# Swapping side chains on a minibinder for a Moorena phage tail protein

The target is a phage tail protein from an unclassified Moorena.

Target sequence: MTRTQLFPESAGTFTVEGLPDVQWATMSTIEAQTPPGGEAYDPDTDRRTQLNGPISYTPITCTTPYSDPQVRQIKAFFENTPIPGRVRDEVTAIFQMGNTTWSLGNVRMIYFATSNMDKLSSDPAYITCRFSFSSTTII

Starting binder: SLSREEIAEAIRFALRIRGIDNEIVVRLLMRDPGAIDTVLRRARDSDAYREAERRGELPPAVREAIERFIEAYEAQ

In silico complex, binder last:
């Protein structure tokens, strides 16, 4: 039996179209769920049946060390997000963790923040981003 | 060593035998050697790859590029 290779949490990569110079230090994992849907009438059985809801993916949360070039690129990317209710061009991303590589579709940055700067602290400053997506393909 | 064109063609083949034809994905993969390795190994180990080989649809240059990339990446 082949031993399963163990991968540390920081062994993955996340490559986003439009963010060529951003390298992520931490990334969350792929999480998917099918929440309950509504009910439908089944005319063949004269009963109401619980439906499955659509597939939903949890946004990926990522951090990268603070740098002026990275924060400018991230801000520009975020502010190019279309106004709510408009069709936008799809952005593609590649997520790699362990021995699996995923293509993610309809990727959007839905959040970014810089960490608070505390001149009395030696803690490193980070930029945190969250990306929603609506599809995955193992490639 | 392998040229960028040889690597890109290997990636295109590896994706295409699995029904994926997307140059954006190829371009993003070129930035990530570890992701290339996983994609090429998954293709090489697939039934689609064996079928392409059996039908004579696996160009020798593509086979060589796939094998050399995987060997070089995993040796480091």
């Amino acid at each position: 039996m082949t031993r399963t290779q163990l991968f540390p949490e920081s062994a993955g990569t996340f490559t986003v179209e439009g963010l060529p110079d951003v390298q992520w230090a931490t990334m969350s994992t792929i999480e998917a769920q099918t929440p309950p849907g509504g009910e439908a009438y089944d005319p063949d059985t004269d009963r109401r049946t619980q439906l499955n809801g659509p597939i939903s993916y949890t946004p990926i949360t990522c951090t990268t060390p603070y740098s002026d070039p990275q924060v400018r690129q991230i801000k520009a990317f975020f502010e190019n997000t279309p106004i709510p209710g408009r069709v936008r061009d799809e952005v593609t991303a590649i997520f790699q963790m362990g021995n699996t590589t995923w293509s993610l579709g309809n990727v959007r940055m839905i959040y970014f923040a810089t960490s608070n700067m505390d001149k009395l602290s030696s803690d490193p400053a980070y930029i945190t981003c969250r990306f929603s997506f609506s599809s995955t393909t193992i490639i | 060593s392998l040229s960028r064109e040889e690597i890109a063609e290997a990636i295109r083949f590896a994706l295409r035998i699995r029904g994926i034809d997307n140059e954006i994905v190829v371009r993003l993969l070129m930035r990530d050697p570890g992701a290339i390795d996983t994609v090429l190994r998954r293709a090489r180990d697939s039934d689609a790859y064996r079928e392409a080989e059996r039908r004579g649809e696996l160009p020798p240059a593509v086979r060589e590029a796939i094998e050399r990339f995987i060997e070089a990446y995993e040796a480091q």

All structures and changes in binding described here are computational predictions, and none has been checked by measurement.

## Round 1: L28N

Leu28, on the binder's second helix, rests against the target's Thr15, Glu17, Thr92, Ala93 and Ile94. Judged against the starting design, our first parent, L28N gives greatly diminished predicted binding. The variant cannot be placed reliably on the target. Polar asparagine is probably a poor substitute for leucine on this patch, which is formed mostly by strands.

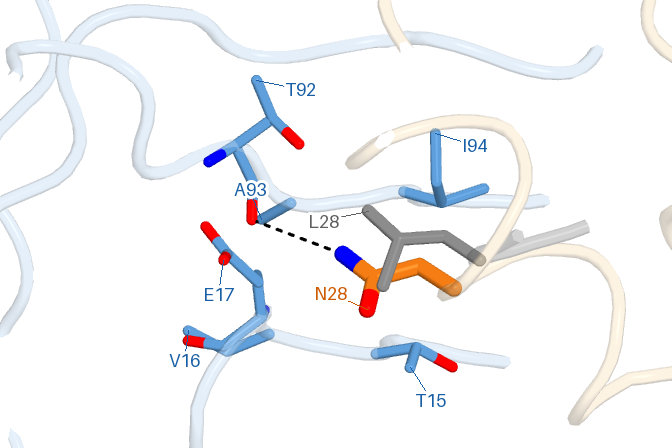
L28N, with the old side chain in gray, the new one in orange, and target residues including Thr15, Thr92 and Ile94 in blue. Here and below, any dashes link polar atoms that lie close in one sampled model; some don't hold up in repeat predictions, and the text doesn't count them.

## Round 2: I24V + Y73W

Ile24 in helix 2 touches the target's Glu17 and Thr92, while Tyr73 in helix 5 has no consistent contact. According to the prediction, this variant binds better than the parent, and it becomes the new parent.

The smaller Val24 keeps the same partners, and Trp73 makes no steady contact at this stage. The contacts do not explain the gain, and neither swap can take the credit alone.

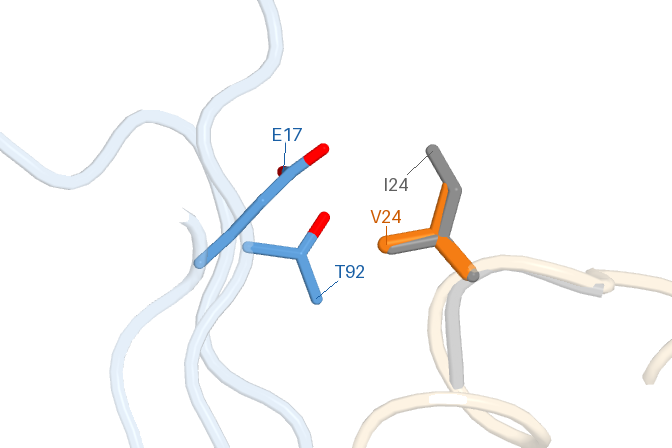
I24V beside the target's Glu17 and Thr92.

## Round 3: V25I

Val25 in helix 2 only grazes the target's Thr92, Ile94, Ser103 and Ile139. Once V25I is made, the modelled interaction stays much as it was, so the parent is retained. The longer isoleucine settles against target Ile94 and Ser103, but this extra packing seems to add little.

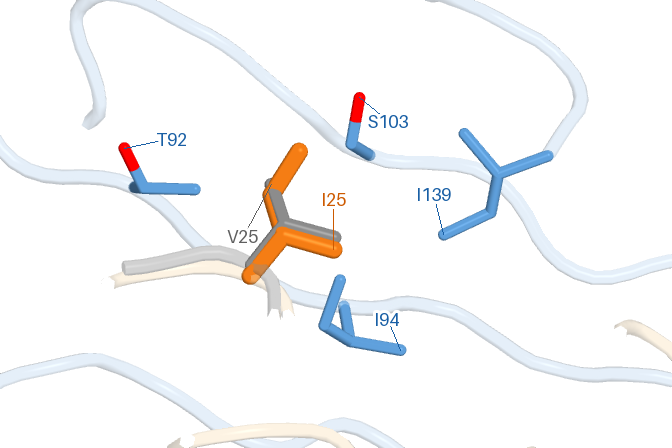
V25I with the target's Thr92, Ile94, Ser103 and Ile139.

## Round 4: R18E

Arg18 in helix 1 brushes Ile138 and Ile139 at the end of the target chain. Compared with the parent, R18E confers far weaker predicted binding and is dropped.

Glu18 has no lasting contact. Binder Thr38 gains packing against target Thr100 but loses its hydrogen bond to Thr101, and binder Arg42 leaves target Ile138. A positive side chain may suit the backbone oxygens at this chain end, which a negative one would repel.

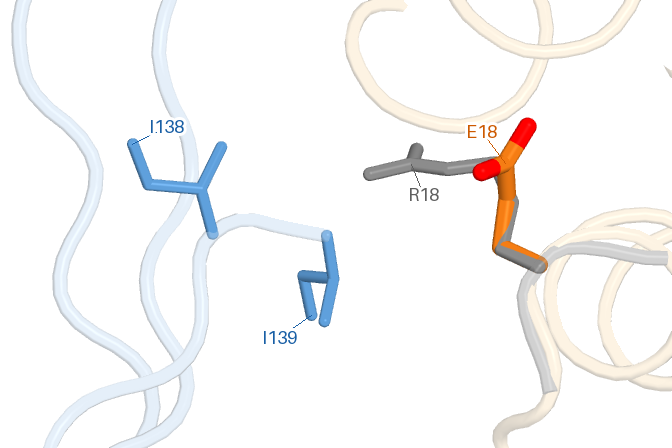
R18E near the target's Ile138 and Ile139.

## Round 5: D32E

Asp32, in the loop after helix 2, touches and hydrogen bonds to the target's Thr13. The D32E variant is predicted to bind about as well as the parent and is not kept. Glutamate reaches both Thr13 and Thr15 on the target and moves the hydrogen bond to Thr15, apparently an even trade.

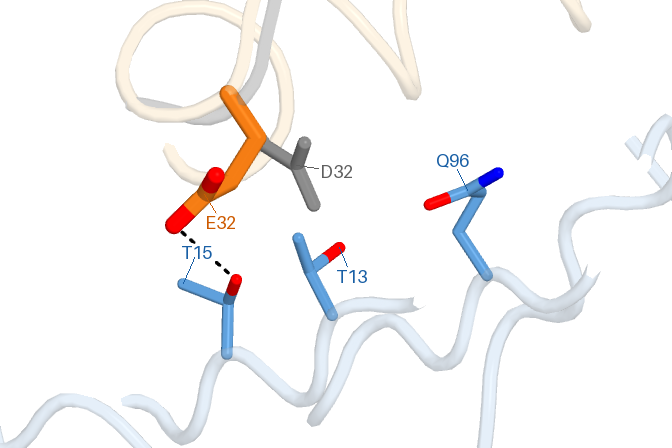
D32E with the target's Thr13, Thr15 and Gln96.

## Round 6: R31Y + V39I

Arg31 in helix 2 lies against target Thr15 and Pro20 and hydrogen bonds to the backbone of Leu19 and Pro20. Val39 in helix 3 touches target Thr101 and Ile139. With both swaps made, the computed interaction is severely undermined, and the parent stands.

Tyr31 keeps only the packing against Pro20, while Ile39 retains valine's partners. Other contacts shift too, with binder Thr38 switching its hydrogen bond from target Thr101 to Gln96. Losing arginine's hold on the target loop is a plausible cause, though the swaps are not tested separately.

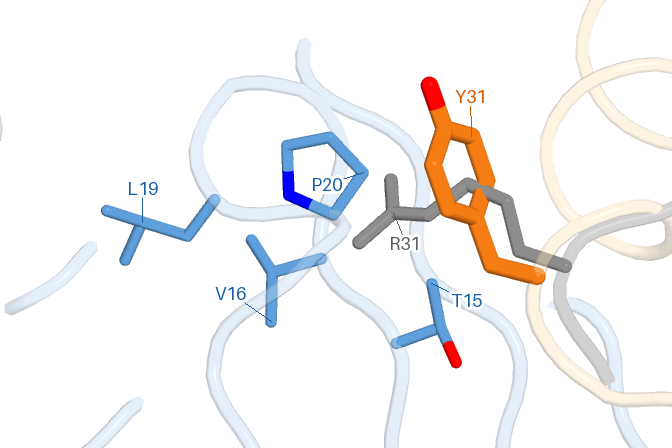
R31Y with the target's Thr15, Val16, Leu19 and Pro20.

## Round 7: R18Y + G34S

Arg18 lightly touches the target's Ile138 and Ile139, and Gly34 in helix 3 has no regular partner. Relative to the parent, the pair sharply reduces predicted binding and is discarded.

Tyr18 holds no contact, and Ser34 just skims target Thr13 and Gln96. New hydrogen bonds join binder Arg31 to the target's Val16 backbone and binder Asp32 to target Thr15. Removing Arg18 may outweigh them, in line with round 4, but Ser34 could also contribute.

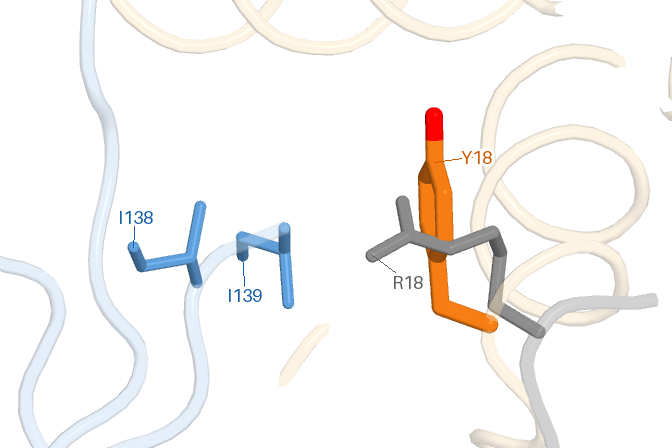
R18Y beside the target's Ile138 and Ile139.

## Round 8: L28A + R42V

Leu28 covers the target patch around Ala93 and Ile94, and Arg42 in helix 3 leans on target Ile138. The prediction has this variant binding far worse than the parent, so it is set aside. No dependable bound arrangement emerges. Both swaps shorten side chains and probably remove useful packing.

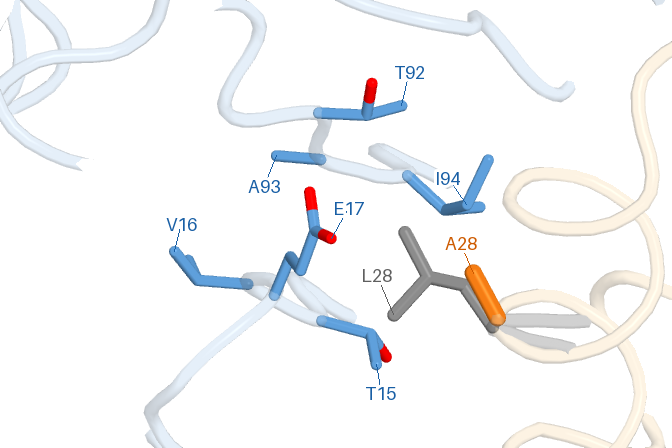
L28A, laid onto the earlier design's pose, with target residues including Thr15, Ala93 and Ile94.

## Round 9: R27N

Arg27 in helix 2 forms a salt bridge with the target's Glu17. After R27N, the predicted interaction is essentially preserved, and the parent is unchanged. Asn27 makes no steady contact, so the bridge appears dispensable, perhaps because water competes well for both charges.

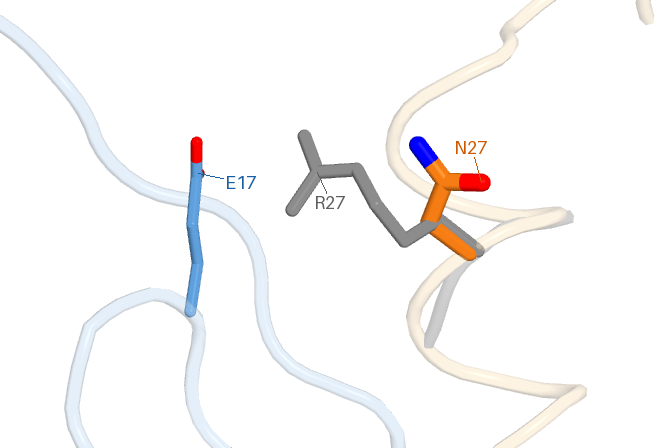
R27N and the target's Glu17.

## Round 10: R18L + R31K

Arg18 sits at the target's chain end, while Arg31 bonds to the target backbone at Leu19 and Pro20. Judged against the parent, these swaps confer much poorer predicted binding and are not carried forward.

The variant's position is too uncertain to read contacts from. Leucine removes a charge, and lysine keeps one but lacks arginine's broad, flat hydrogen bonding group. Either change could matter.

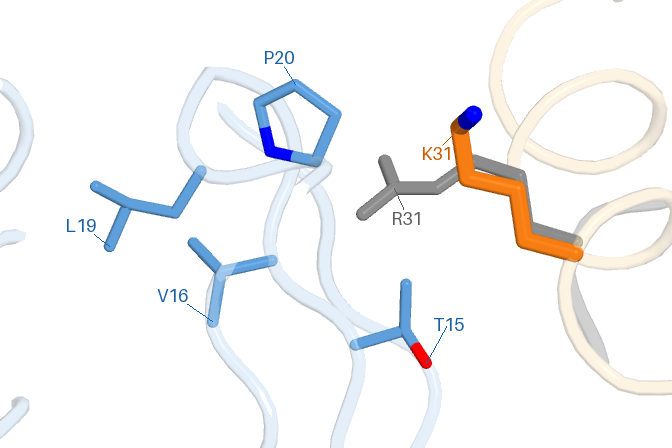
R31K with the target's Thr15, Val16, Leu19 and Pro20.

## Round 11: L29N + T38Y

Leu29 in helix 2 meets target Ile139. Thr38 in helix 3 touches target Asn99 and hydrogen bonds to Thr101. This variant is expected to bind far worse than the parent and is dropped.

It finds no convincing placement. Asparagine may spoil the nonpolar surroundings of Ile139, bulky tyrosine may not fit where threonine did, or both.

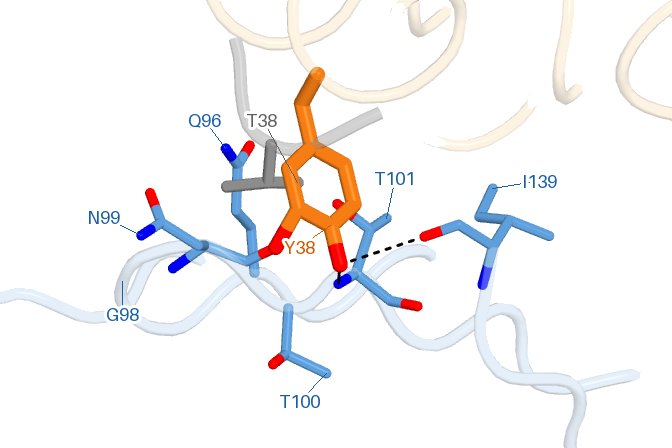
T38Y among target residues including Gln96, Asn99 and Thr101.

## Round 12: V24R

Val24, inherited from round 2, rests on the target's Glu17 and Thr92. Once V24R is made, the modelled interaction is about level with the parent's, and valine stays.

Arg24 forms a salt bridge with Glu17, and binder Arg31 gains a hydrogen bond to the target's Val16 backbone. These polar contacts may simply offset the lost packing.

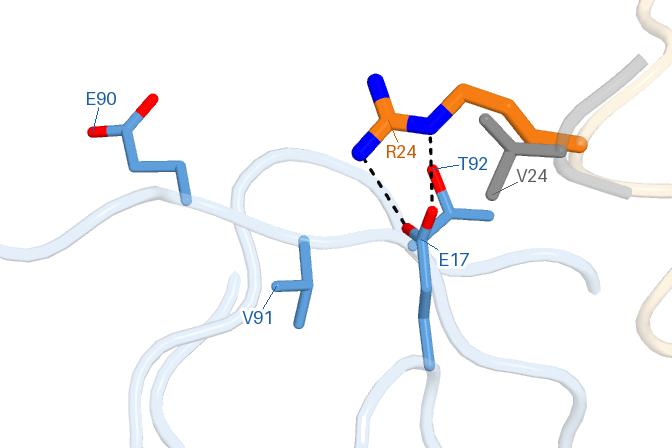
V24R with the target's Glu17, Glu90, Val91 and Thr92.

## Round 13: R18M + R42M

Both binder arginines lie by target Ile138, Arg18 loosely and Arg42 more closely. Against the parent, the double swap greatly diminishes predicted binding and is left behind.

There is no trustworthy model of this complex. Methionine is long and flexible but uncharged, which suggests that length alone cannot replace arginine at one or both sites.

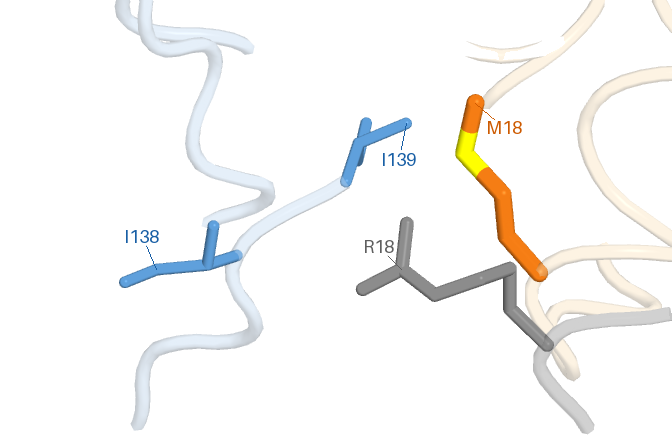
R18M near the target's Ile138 and Ile139.

## Round 14: L28F + R31Y

Leu28 and Arg31 sit a helical turn apart, share target Thr15, and reach target Ile94 and Pro20 respectively. According to the prediction, the variant binds much worse than the parent, which remains in place.

Its binding geometry is unresolved. The aromatic rings may crowd this face of the helix, but R31Y also featured in round 6, so phenylalanine cannot be singled out.

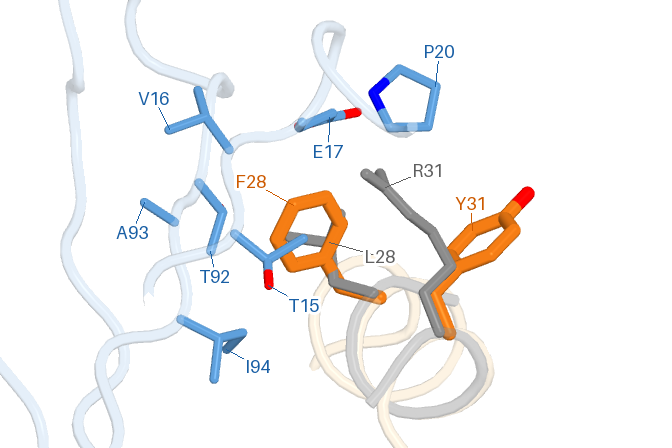
L28F + R31Y with target residues including Thr15, Pro20 and Ile94.

## Round 15: L28Q

Leu28 spans the target's Thr15, Glu17 and the strand from Thr92 to Ile94. With L28Q, the computed interaction is badly weakened, and leucine is retained.

No reliable pose is found. Glutamine is longer than the asparagine of round 1 yet fares similarly, pointing to polarity as the likely problem.

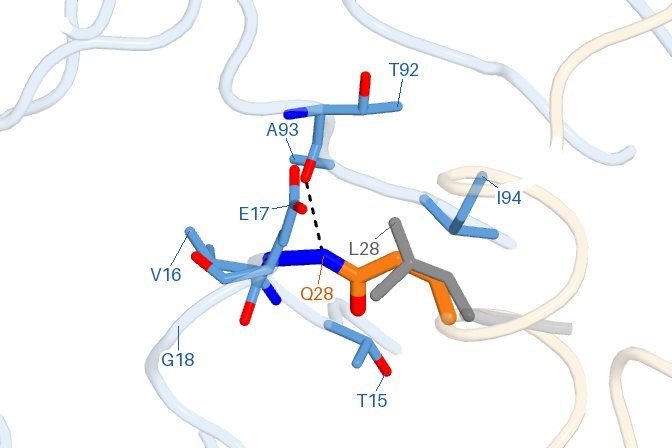
L28Q with target residues including Thr15, Glu17, Thr92 and Ile94.

## Round 16: D32L

Asp32 in the binder loop contacts only target Thr13, to which it hydrogen bonds. Judged against the parent, D32L confers improved predicted binding, and it joins I24V + Y73W in the new parent.

Leu32 gives up that bond and spreads across target Gly12, Thr13, Phe14, Thr15 and Ile94. Binder Arg31 exchanges its bond to the target's Leu19 backbone for bonds to Thr15 and the Val16 backbone. Binder Pro33 gains target Phe7, while binder Ala35 loses its packing against target Gln96. Since glutamate made little difference here, the benefit probably comes from covering this surface with a nonpolar side chain.

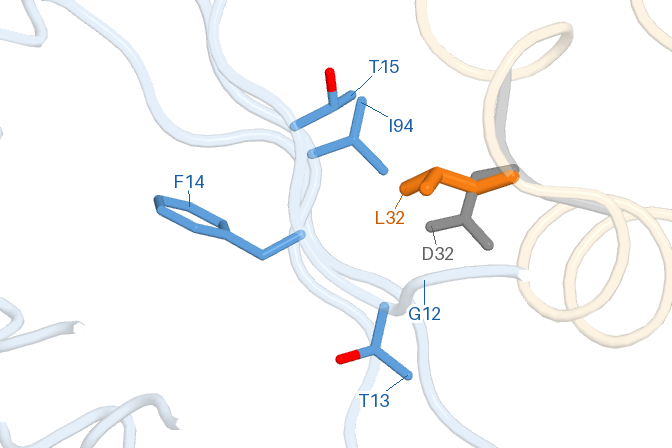
D32L, with the old binder laid onto the new pose, beside the target's Gly12, Thr13, Phe14, Thr15 and Ile94.

## Round 17: R18F + V39Q

In this parent, Arg18 hydrogen bonds to the backbone of target Ile138 and Ile139, and both Arg18 and Val39 press against Ile139. The variant is predicted to bind far worse and is not adopted.

Phe18 has no stable contact. Gln39 still touches Ile139 and bonds to its backbone and to target Thr101, but binder Leu15 and Leu29 both let go of Ile139. The new bonds seemingly cannot repay the loss of arginine's bonds and the nearby packing.

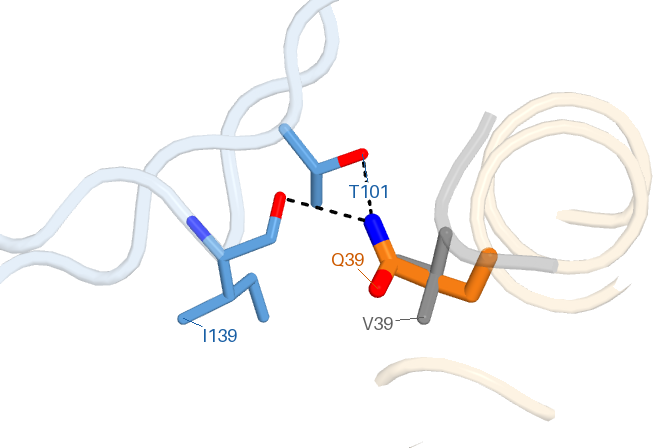
V39Q with the target's Thr101 and Ile139.

## Round 18: L28H + P33A

Leu28 still occupies its target patch around Ile94, and Pro33, opening helix 3, touches target Phe7 and Ala11. Once both swaps are made, the predicted interaction is heavily undermined, so the parent holds.

The complex cannot be modelled with confidence. Histidine's polarity fits the earlier trouble at position 28, though losing the rigid proline may also hurt.

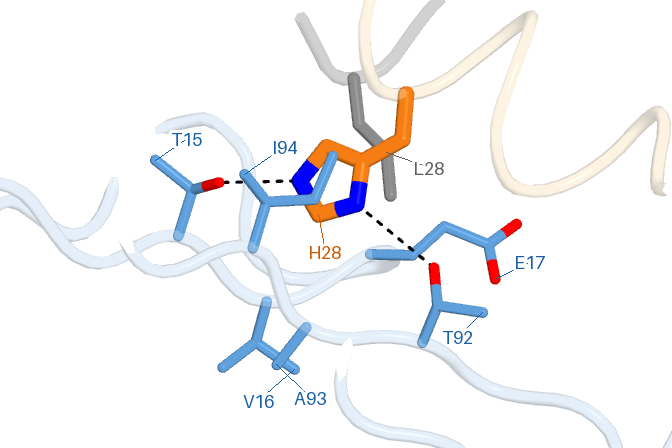
L28H with target residues including Thr15, Ala93 and Ile94.

## The resulting design: I24V + D32L + Y73W

The best design has a confidently modelled interface and is predicted to bind far better than the starting one.

Final binder: SLSREEIAEAIRFALRIRGIDNEVVVRLLMRLPGAIDTVLRRARDSDAYREAERRGELPPAVREAIERFIEAWEAQ

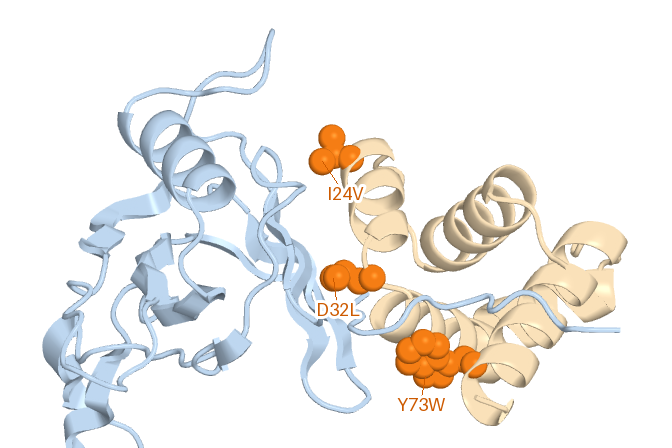
The final complex, with the target in pale blue, the binder in pale orange, and the side chains changed by I24V + D32L + Y73W as orange spheres.

## What this target wants from a binder

The predictions favor nonpolar side chains over the target's Thr15 and Ile94, supplied by binder Leu28 and Leu32. At the target's chain end, they favor arginine at binder position 18 for backbone hydrogen bonds, with Leu15, Ile20, Leu29 and Val39 surrounding target Ile139.

Binder Arg31 and Thr38 add hydrogen bonds and Arg42 adds packing. All look worth keeping, although they were only changed in paired swaps. In the final model, binder Pro33, Phe69, Trp73 and Gln76 also gather around target Phe7, but their separate contributions are unknown.

Binder positions 24, 25 and 27 appear more forgiving, and salt bridges to target Glu17 make little predicted difference. The clearest things to avoid are a polar side chain at position 28 and a negative charge at 18. Every variant that replaced Leu28 or Arg18, alone or in a pair, is predicted to bind far worse.